# Tuning a minibinder against a single-stranded DNA-binding protein

The surface this minibinder covered is a patch of β-strands and their connecting loops, where aromatic rings and a leucine lie among charged and polar side chains. It belongs to a single-stranded DNA-binding protein from Alphaproteobacteria.

Target sequence: MLNKAQLIGFTGADSEIRTTLKGKKYAVLRVATSRYTKKDNERQDFTTWHQVEIWSPGTVKWLEGRVLAKGSKVYVEGEIRNERYTDKDGKEHYFTKIVVAGPGHELKSLDRPETNPEAEPEPGEEG

The binder was a helical protein of 63 residues.

Starting sequence: GLQRDRDDAYEFIGILFHQGYDKALAYLRRRNPNAYRLVKRLAAKADDDYELHRLIFEWFANQ

Here is the predicted structure of the unmutated complex.
């Protein structure tokens, strides 16, 4: 079985740290990806928004110390999870998220090398 | 009553999944202290948000 999602996009808000009911920390990103087409020499853009959750402890710790600001370019590699809950009127709600939690998953900033989570800064880039 | 407690606990679930546990708790504490105390008790038994969701549903289903 394989469940893998990969995307490169831009964050739509600053990264957010949340705490679970057991006190465990995780981070949330909203990431936009876009496609365009040309029709009659006009560009038409189509944007998809992805909710991304970061559970990798080292990456969470890095994000606690340095927020990924809105508009950051990121690479995300994780797994797709579909959520469902029922509201007070009995209506079911569905949403999809991408989870970065363990081996084979990754969040990487593509803006600057010193902002990459989990990686040690390269020598000479950080004083 | 029980119907109000159920409705408010279900609203908590929506906020839990969209805005996180802390914001959902704050909502419920202000809205319905009785439901808040119930949800806090169930949360102590749950390992994650999905289990908490299940425990809330099961509790009200057994009333």

All structures and binding outcomes here were predicted computationally, not measured. Each variant was built on the best design up to that point, called the parent, and compared with it.

## K23R + A43D

With K23R + A43D, predicted binding came out weaker than for the parent. The binder's Lys23, in helix 2, had only grazed target Glu16, while Ala43, in helix 3, had grazed target Leu21 and Lys22. The variant could not be placed on the target with confidence. A carboxylate may be unwelcome beside the leucine, but neither substitution was tried alone, and both were dropped.

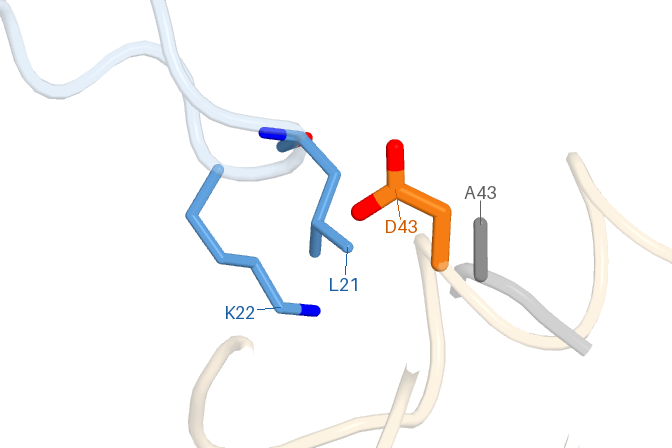
A43D laid onto the parent's pose near target Leu21 and Lys22, with the old side chain gray, the new one orange and target residues blue. Only one of the repeated predictions is pictured each time, with dashes for its possible hydrogen bonds; the text goes by what most predictions agree on, which may be fewer bonds.

## Q19E + K45E

Q19E + K45E was expected to raise affinity for the target. In binder helix 1, Gln19 had hardly reached target Arg18, whereas Glu19 hydrogen-bonded to it through the binder's backbone. Position 45, in helix 3, had no lasting contact before or after. A more negative binder might suit the site's basic residues, though the gain could not be assigned to either substitution. Both were carried forward.

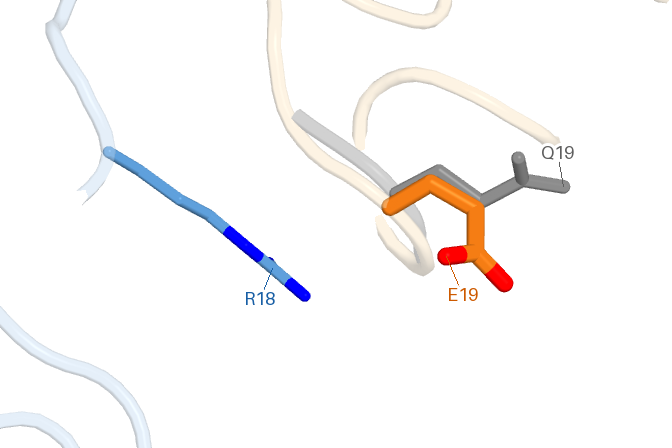
Q19E beside target Arg18.

## E11D

Our model estimated that E11D boosted binding greatly. Glu11, in binder helix 1, had no steady partner, but Asp11 formed a salt bridge with target Lys88. Aspartate carries the same charge on a side chain one carbon shorter, so placement was probably what mattered.

Contacts also appeared elsewhere: binder Tyr21 settled against target Thr20, binder Phe57 met target Thr86, and binder Tyr50 hydrogen-bonded to the backbone of target Arg84. This variant became the parent.

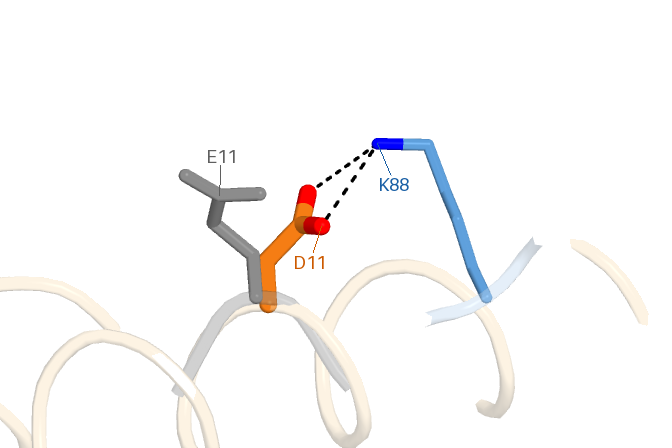
E11D beside target Lys88.

## A46L

When A46L was applied, predicted binding went down sharply. Ala46, in the binder loop between helices 3 and 4, had nestled against target Leu21 while its backbone hydrogen-bonded to target Lys22. With leucine there, no reliable binding arrangement emerged. A backbone bond requires a close approach, which the larger side chain may have prevented. Alanine stayed.

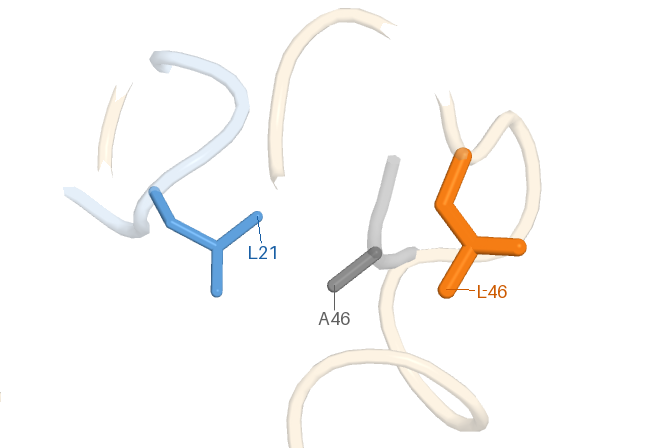
A46L overlaid on the parent's pose, next to target Leu21.

## E19G

With E19G, computed binding came out about equal to the parent's. The binder's hydrogen bond to target Arg18 survived, since it used backbone atoms that glycine also has. Binder Lys23 now lay near the similarly charged target Arg18, with no evident net cost. The glutamate side chain therefore seemed to add little, but with nothing gained, the parent kept it.

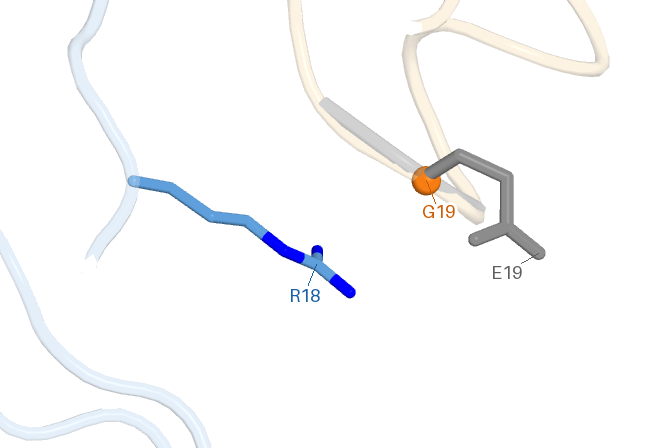
E19G beside target Arg18.

## Y50Q

Y50Q in binder helix 4 was expected to raise affinity. Tyr50 had leaned on target Glu83 and hydrogen-bonded both to that residue and to the backbone of target Arg84. Gln50 gave up the packing but preserved the hydrogen bonds. This suggested that the polar contacts were the useful part, and that a flexible amide could make them comfortably. Gln50 passed into the parent.

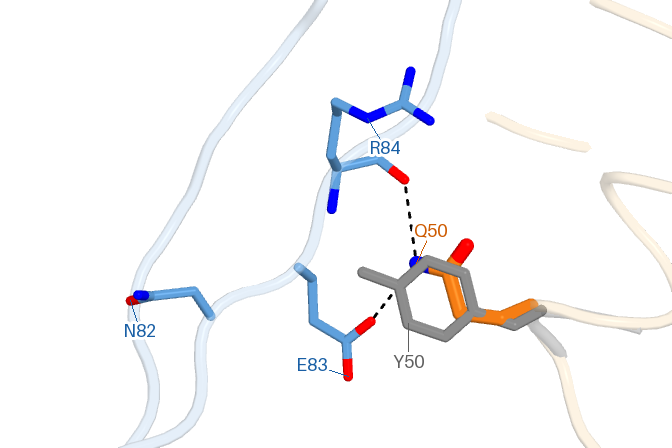
Y50Q with target Asn82, Glu83 and Arg84.

## Y21M + D47R

The model estimated that Y21M + D47R diminished binding. In binder helix 2, Tyr21 had covered target Thr20 and Leu21, while Met21 reached only the leucine. The binder's loop residue Asp47 had brushed target Leu21 and Lys22, and Arg47 found no stable partner. Binder Leu52 also lost its hold on target Leu21. Thinner packing around this target loop was a plausible cause, though either substitution could have been responsible. Neither was kept.

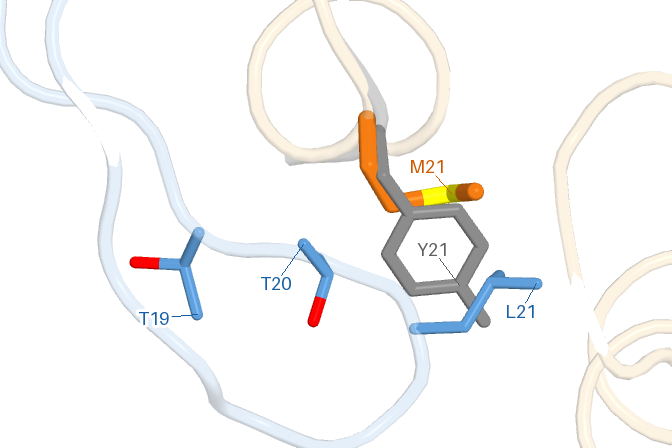
Y21M with target Thr19, Thr20 and Leu21.

## D11E + H53Q

Once D11E + H53Q was applied, modelled binding went down. Returning binder position 11 to glutamate removed its salt bridge and packing with target Lys88. In helix 4, Gln53 preserved the histidine's contacts with target Tyr85 and the Thr86 backbone, and added a hydrogen bond to the backbone of target Arg84. Given the earlier result for E11D alone, the lost salt bridge was the likelier cause. The pair was set aside.

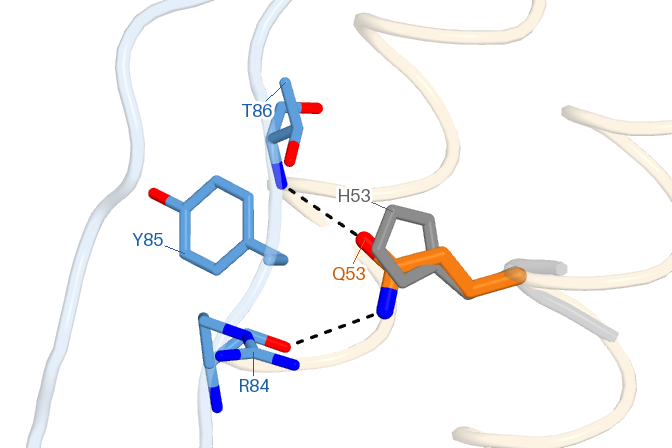
H53Q with target Arg84, Tyr85 and Thr86.

## D11I

With D11I, predicted binding came out far weaker than for the parent. Binder Asp11 had both rested against target Lys88 and paired with its charge, whereas isoleucine made only glancing contact. Since neither a longer acid nor a hydrocarbon had matched aspartate, the position appeared to need negative charge on a short side chain. Asp11 remained.

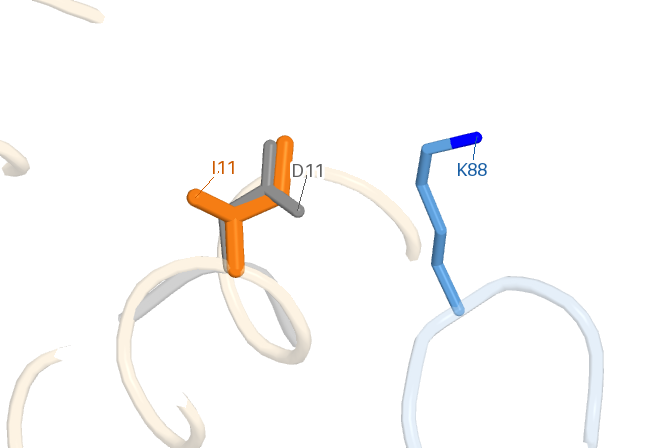
D11I beside target Lys88.

## E19Q + Q50M

E19Q + Q50M was expected to lower affinity. Binder Gln19 retained the backbone hydrogen bond to target Arg18, but Met50 lost the glutamine's hydrogen bonds to target Glu83 and Arg84 and only skimmed them. A new bond from binder Arg6 to the backbone of target Lys88 did not make up the difference. Because position 19 had tolerated even glycine, suspicion fell on the nonpolar methionine, although it was not tested separately. The parent was unchanged.

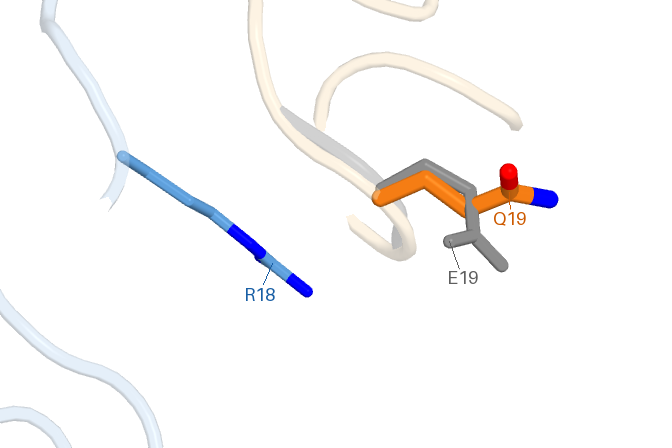
E19Q beside target Arg18.

## D49W

By our model's estimate, D49W diminished binding. Asp49, in binder helix 4, had only a faint contact with target Leu21. Tryptophan lay against both Leu21 and Tyr26 of the target, but binder Tyr21 came away from target Thr20. The bulky ring may have gained its contacts at the expense of the surrounding fit, and it was not adopted.

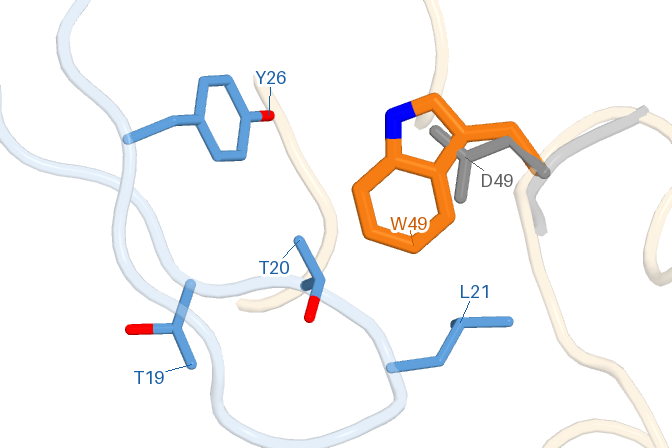
D49W with target Thr19, Thr20, Leu21 and Tyr26.

## A46M

When A46M was introduced, computed binding fell steeply. Binder Ala46 had sat close to target Leu21 and Lys22, but the methionine variant gave no trustworthy complex to inspect. An unbranched, flexible side chain had now fared much like leucine, strengthening the inference that this spot had little spare room. The parent retained alanine.

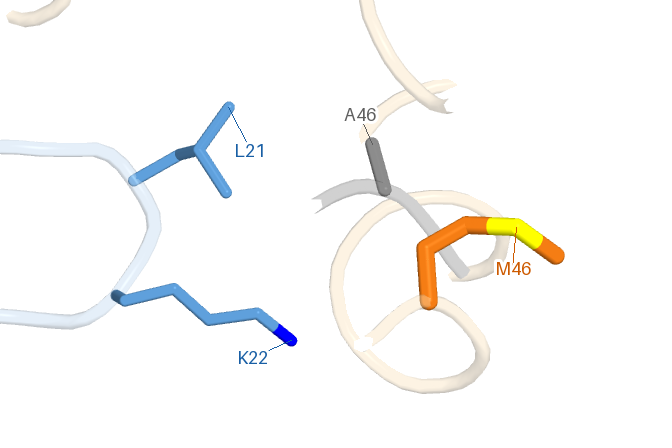
A46M superimposed on the parent's pose, near target Leu21 and Lys22.

## D49K + Q50Y

With D49K + Q50Y, predicted binding came out stronger than for the parent. Binder position 49 traded its marginal contact with target Leu21 for a salt bridge to target Glu83, despite approaching the positive charge of target Lys97. The restored Tyr50 rested on Glu83 and hydrogen-bonded to it, but lacked the glutamine's bond to the backbone of target Arg84. Binder Tyr21 also lost contact with target Thr20.

Tyrosine had earlier ranked below glutamine at position 50, so the lysine was the more likely source of the gain. Both substitutions were carried forward.

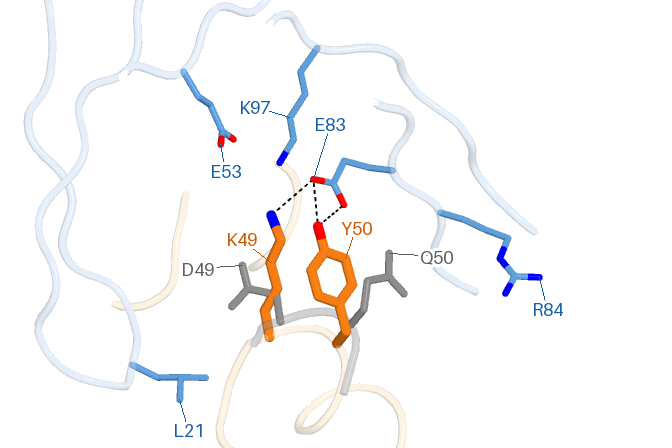
D49K + Q50Y with target Leu21, Glu53, Glu83, Arg84 and Lys97.

## K49F

K49F was expected to lower affinity a great deal. The binder's new phenylalanine pressed against target Leu21, but the salt bridge to target Glu83 was gone. Together with the tryptophan result, this suggested that complementing the target's charge was worth more at position 49 than adding hydrophobic contact. Lys49 stayed.

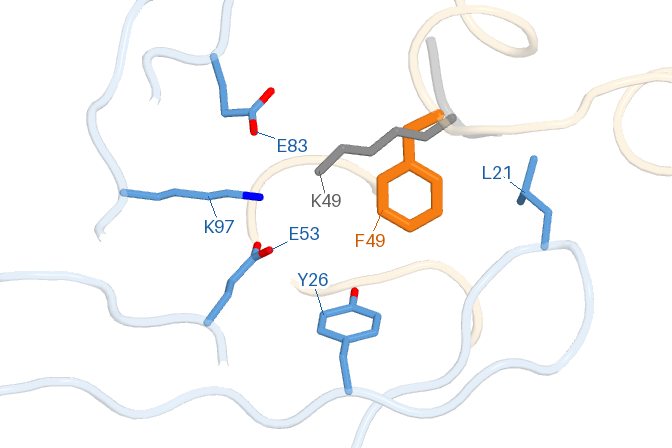
K49F with target Leu21, Tyr26, Glu53, Glu83 and Lys97.

## H18E

The model estimated that H18E diminished binding severely. In binder helix 1, His18 had lain against target Tyr85 and Phe95, hydrogen-bonded to the tyrosine, and bonded through its own backbone to target Arg18. Glu18 kept everything except the Arg18 bond, so the contacts only partly explained so large a drop. Shielding a carboxylate from water against aromatic rings may have been costly as well. Histidine was retained.

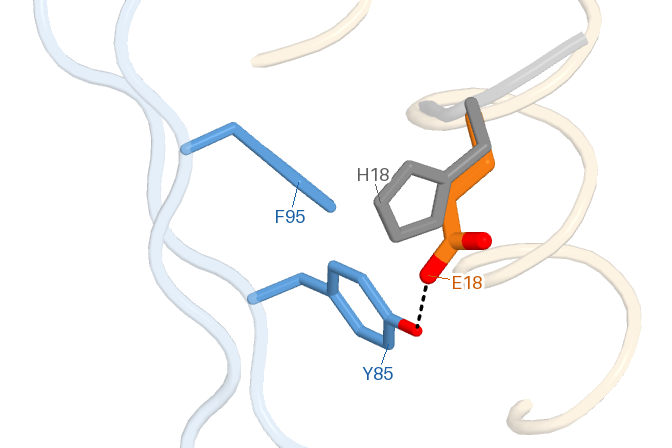
H18E with target Tyr85 and Phe95.

## G14S

When G14S was applied, predicted binding went down. Gly14, in binder helix 1, had scarcely touched target Tyr85, while serine sat directly against it. That extra contact may have amounted to crowding, with glycine leaving space that the tyrosine ring needed. The substitution was dropped.

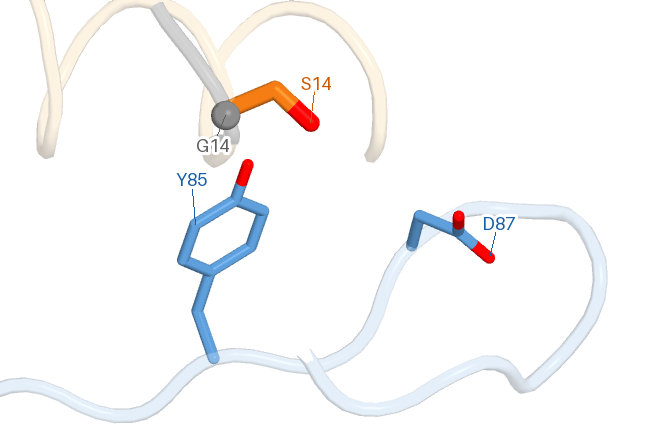
G14S with target Tyr85 and Asp87.

## R6Y + H53Q

With R6Y + H53Q, modelled binding came out weaker than for the parent. In binder helix 1, Arg6 had no persistent contact, whereas Tyr6 lay along target Lys88 and hydrogen-bonded to its backbone. Binder Gln53 reproduced the histidine's packing with target Tyr85 and its bond to the backbone of target Thr86. These contacts did not explain the loss. H53Q had now appeared in two losing variants, but never alone. Neither substitution was kept.

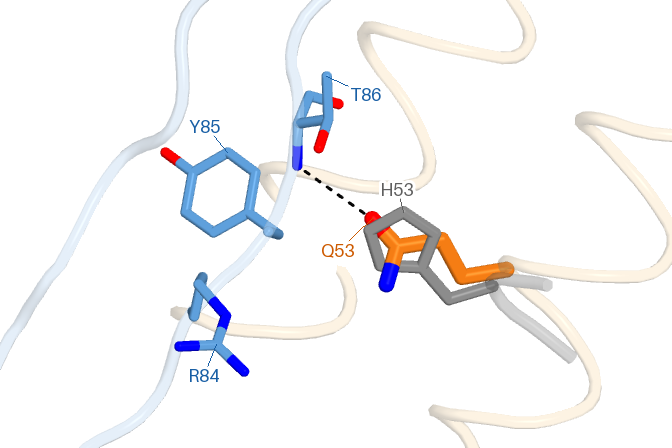
H53Q alongside target Arg84, Tyr85 and Thr86.

## D7L

D7L was expected to lower affinity substantially. Asp7, in binder helix 1, had rested against target Lys88, and the leucine variant could not be positioned with any certainty. The aspartate sat one helical turn from Asp11 and may have helped create a negative environment for the lysine, even without a salt bridge of its own. It stayed in place.

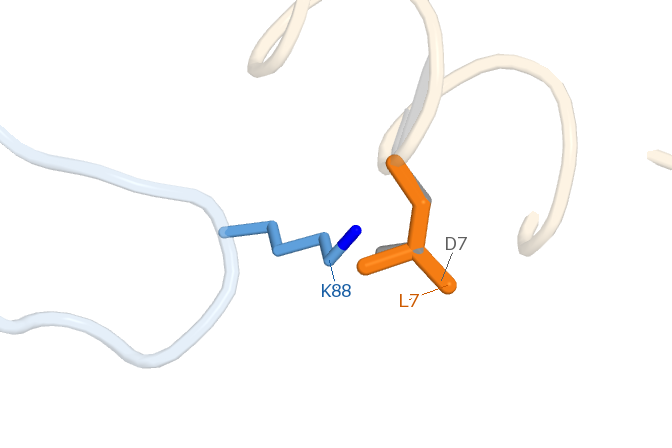
D7L laid onto the parent's pose, beside target Lys88.

## The resulting design

The best design overall was the one produced by D49K + Q50Y. It differed from the start by E11D + Q19E + K45E + D49K, with position 50 back at its original tyrosine. Its predicted binding was far stronger than the starting design's, and its interface was modelled with confidence.

Final sequence: GLQRDRDDAYDFIGILFHEGYDKALAYLRRRNPNAYRLVKRLAAEADDKYELHRLIFEWFANQ

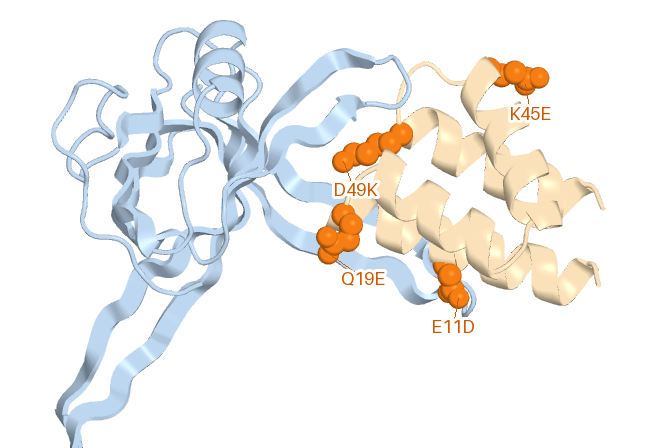
The whole final complex, with the target pale blue, the binder pale orange and side chains that differ from the start shown as orange spheres.

## What this target wants from a binder

The predictions favored ring-bearing and hydrophobic side chains over the target's Tyr85 and Phe95. Binder Phe17 and His18 covered both, with Ile13 and His53 joining at the tyrosine and Phe57 resting on target Thr86. Binder Tyr21 and Leu52 supplied the packing at target Leu21.

Around these patches, they favored well-placed charges. Target Lys88 was best served by a short acid at binder position 11, supported by Asp7 and Tyr10. Target Glu83 was best served by lysine at binder position 49, with a hydrogen-bonding tyrosine or glutamine at 50. Binder Lys23 also paired with target Glu16 in the final complex, while position 19 bonded to target Arg18 through its backbone and tolerated losing its side chain.

They also favored small residues where the chains approached closely, namely glycine at binder position 14 and alanine at 46. The changes to avoid, according to the predictions, were bulk at 46, glutamate at 18, aromatic rings at 49, and hydrophobic replacements for the aspartates at 7 and 11.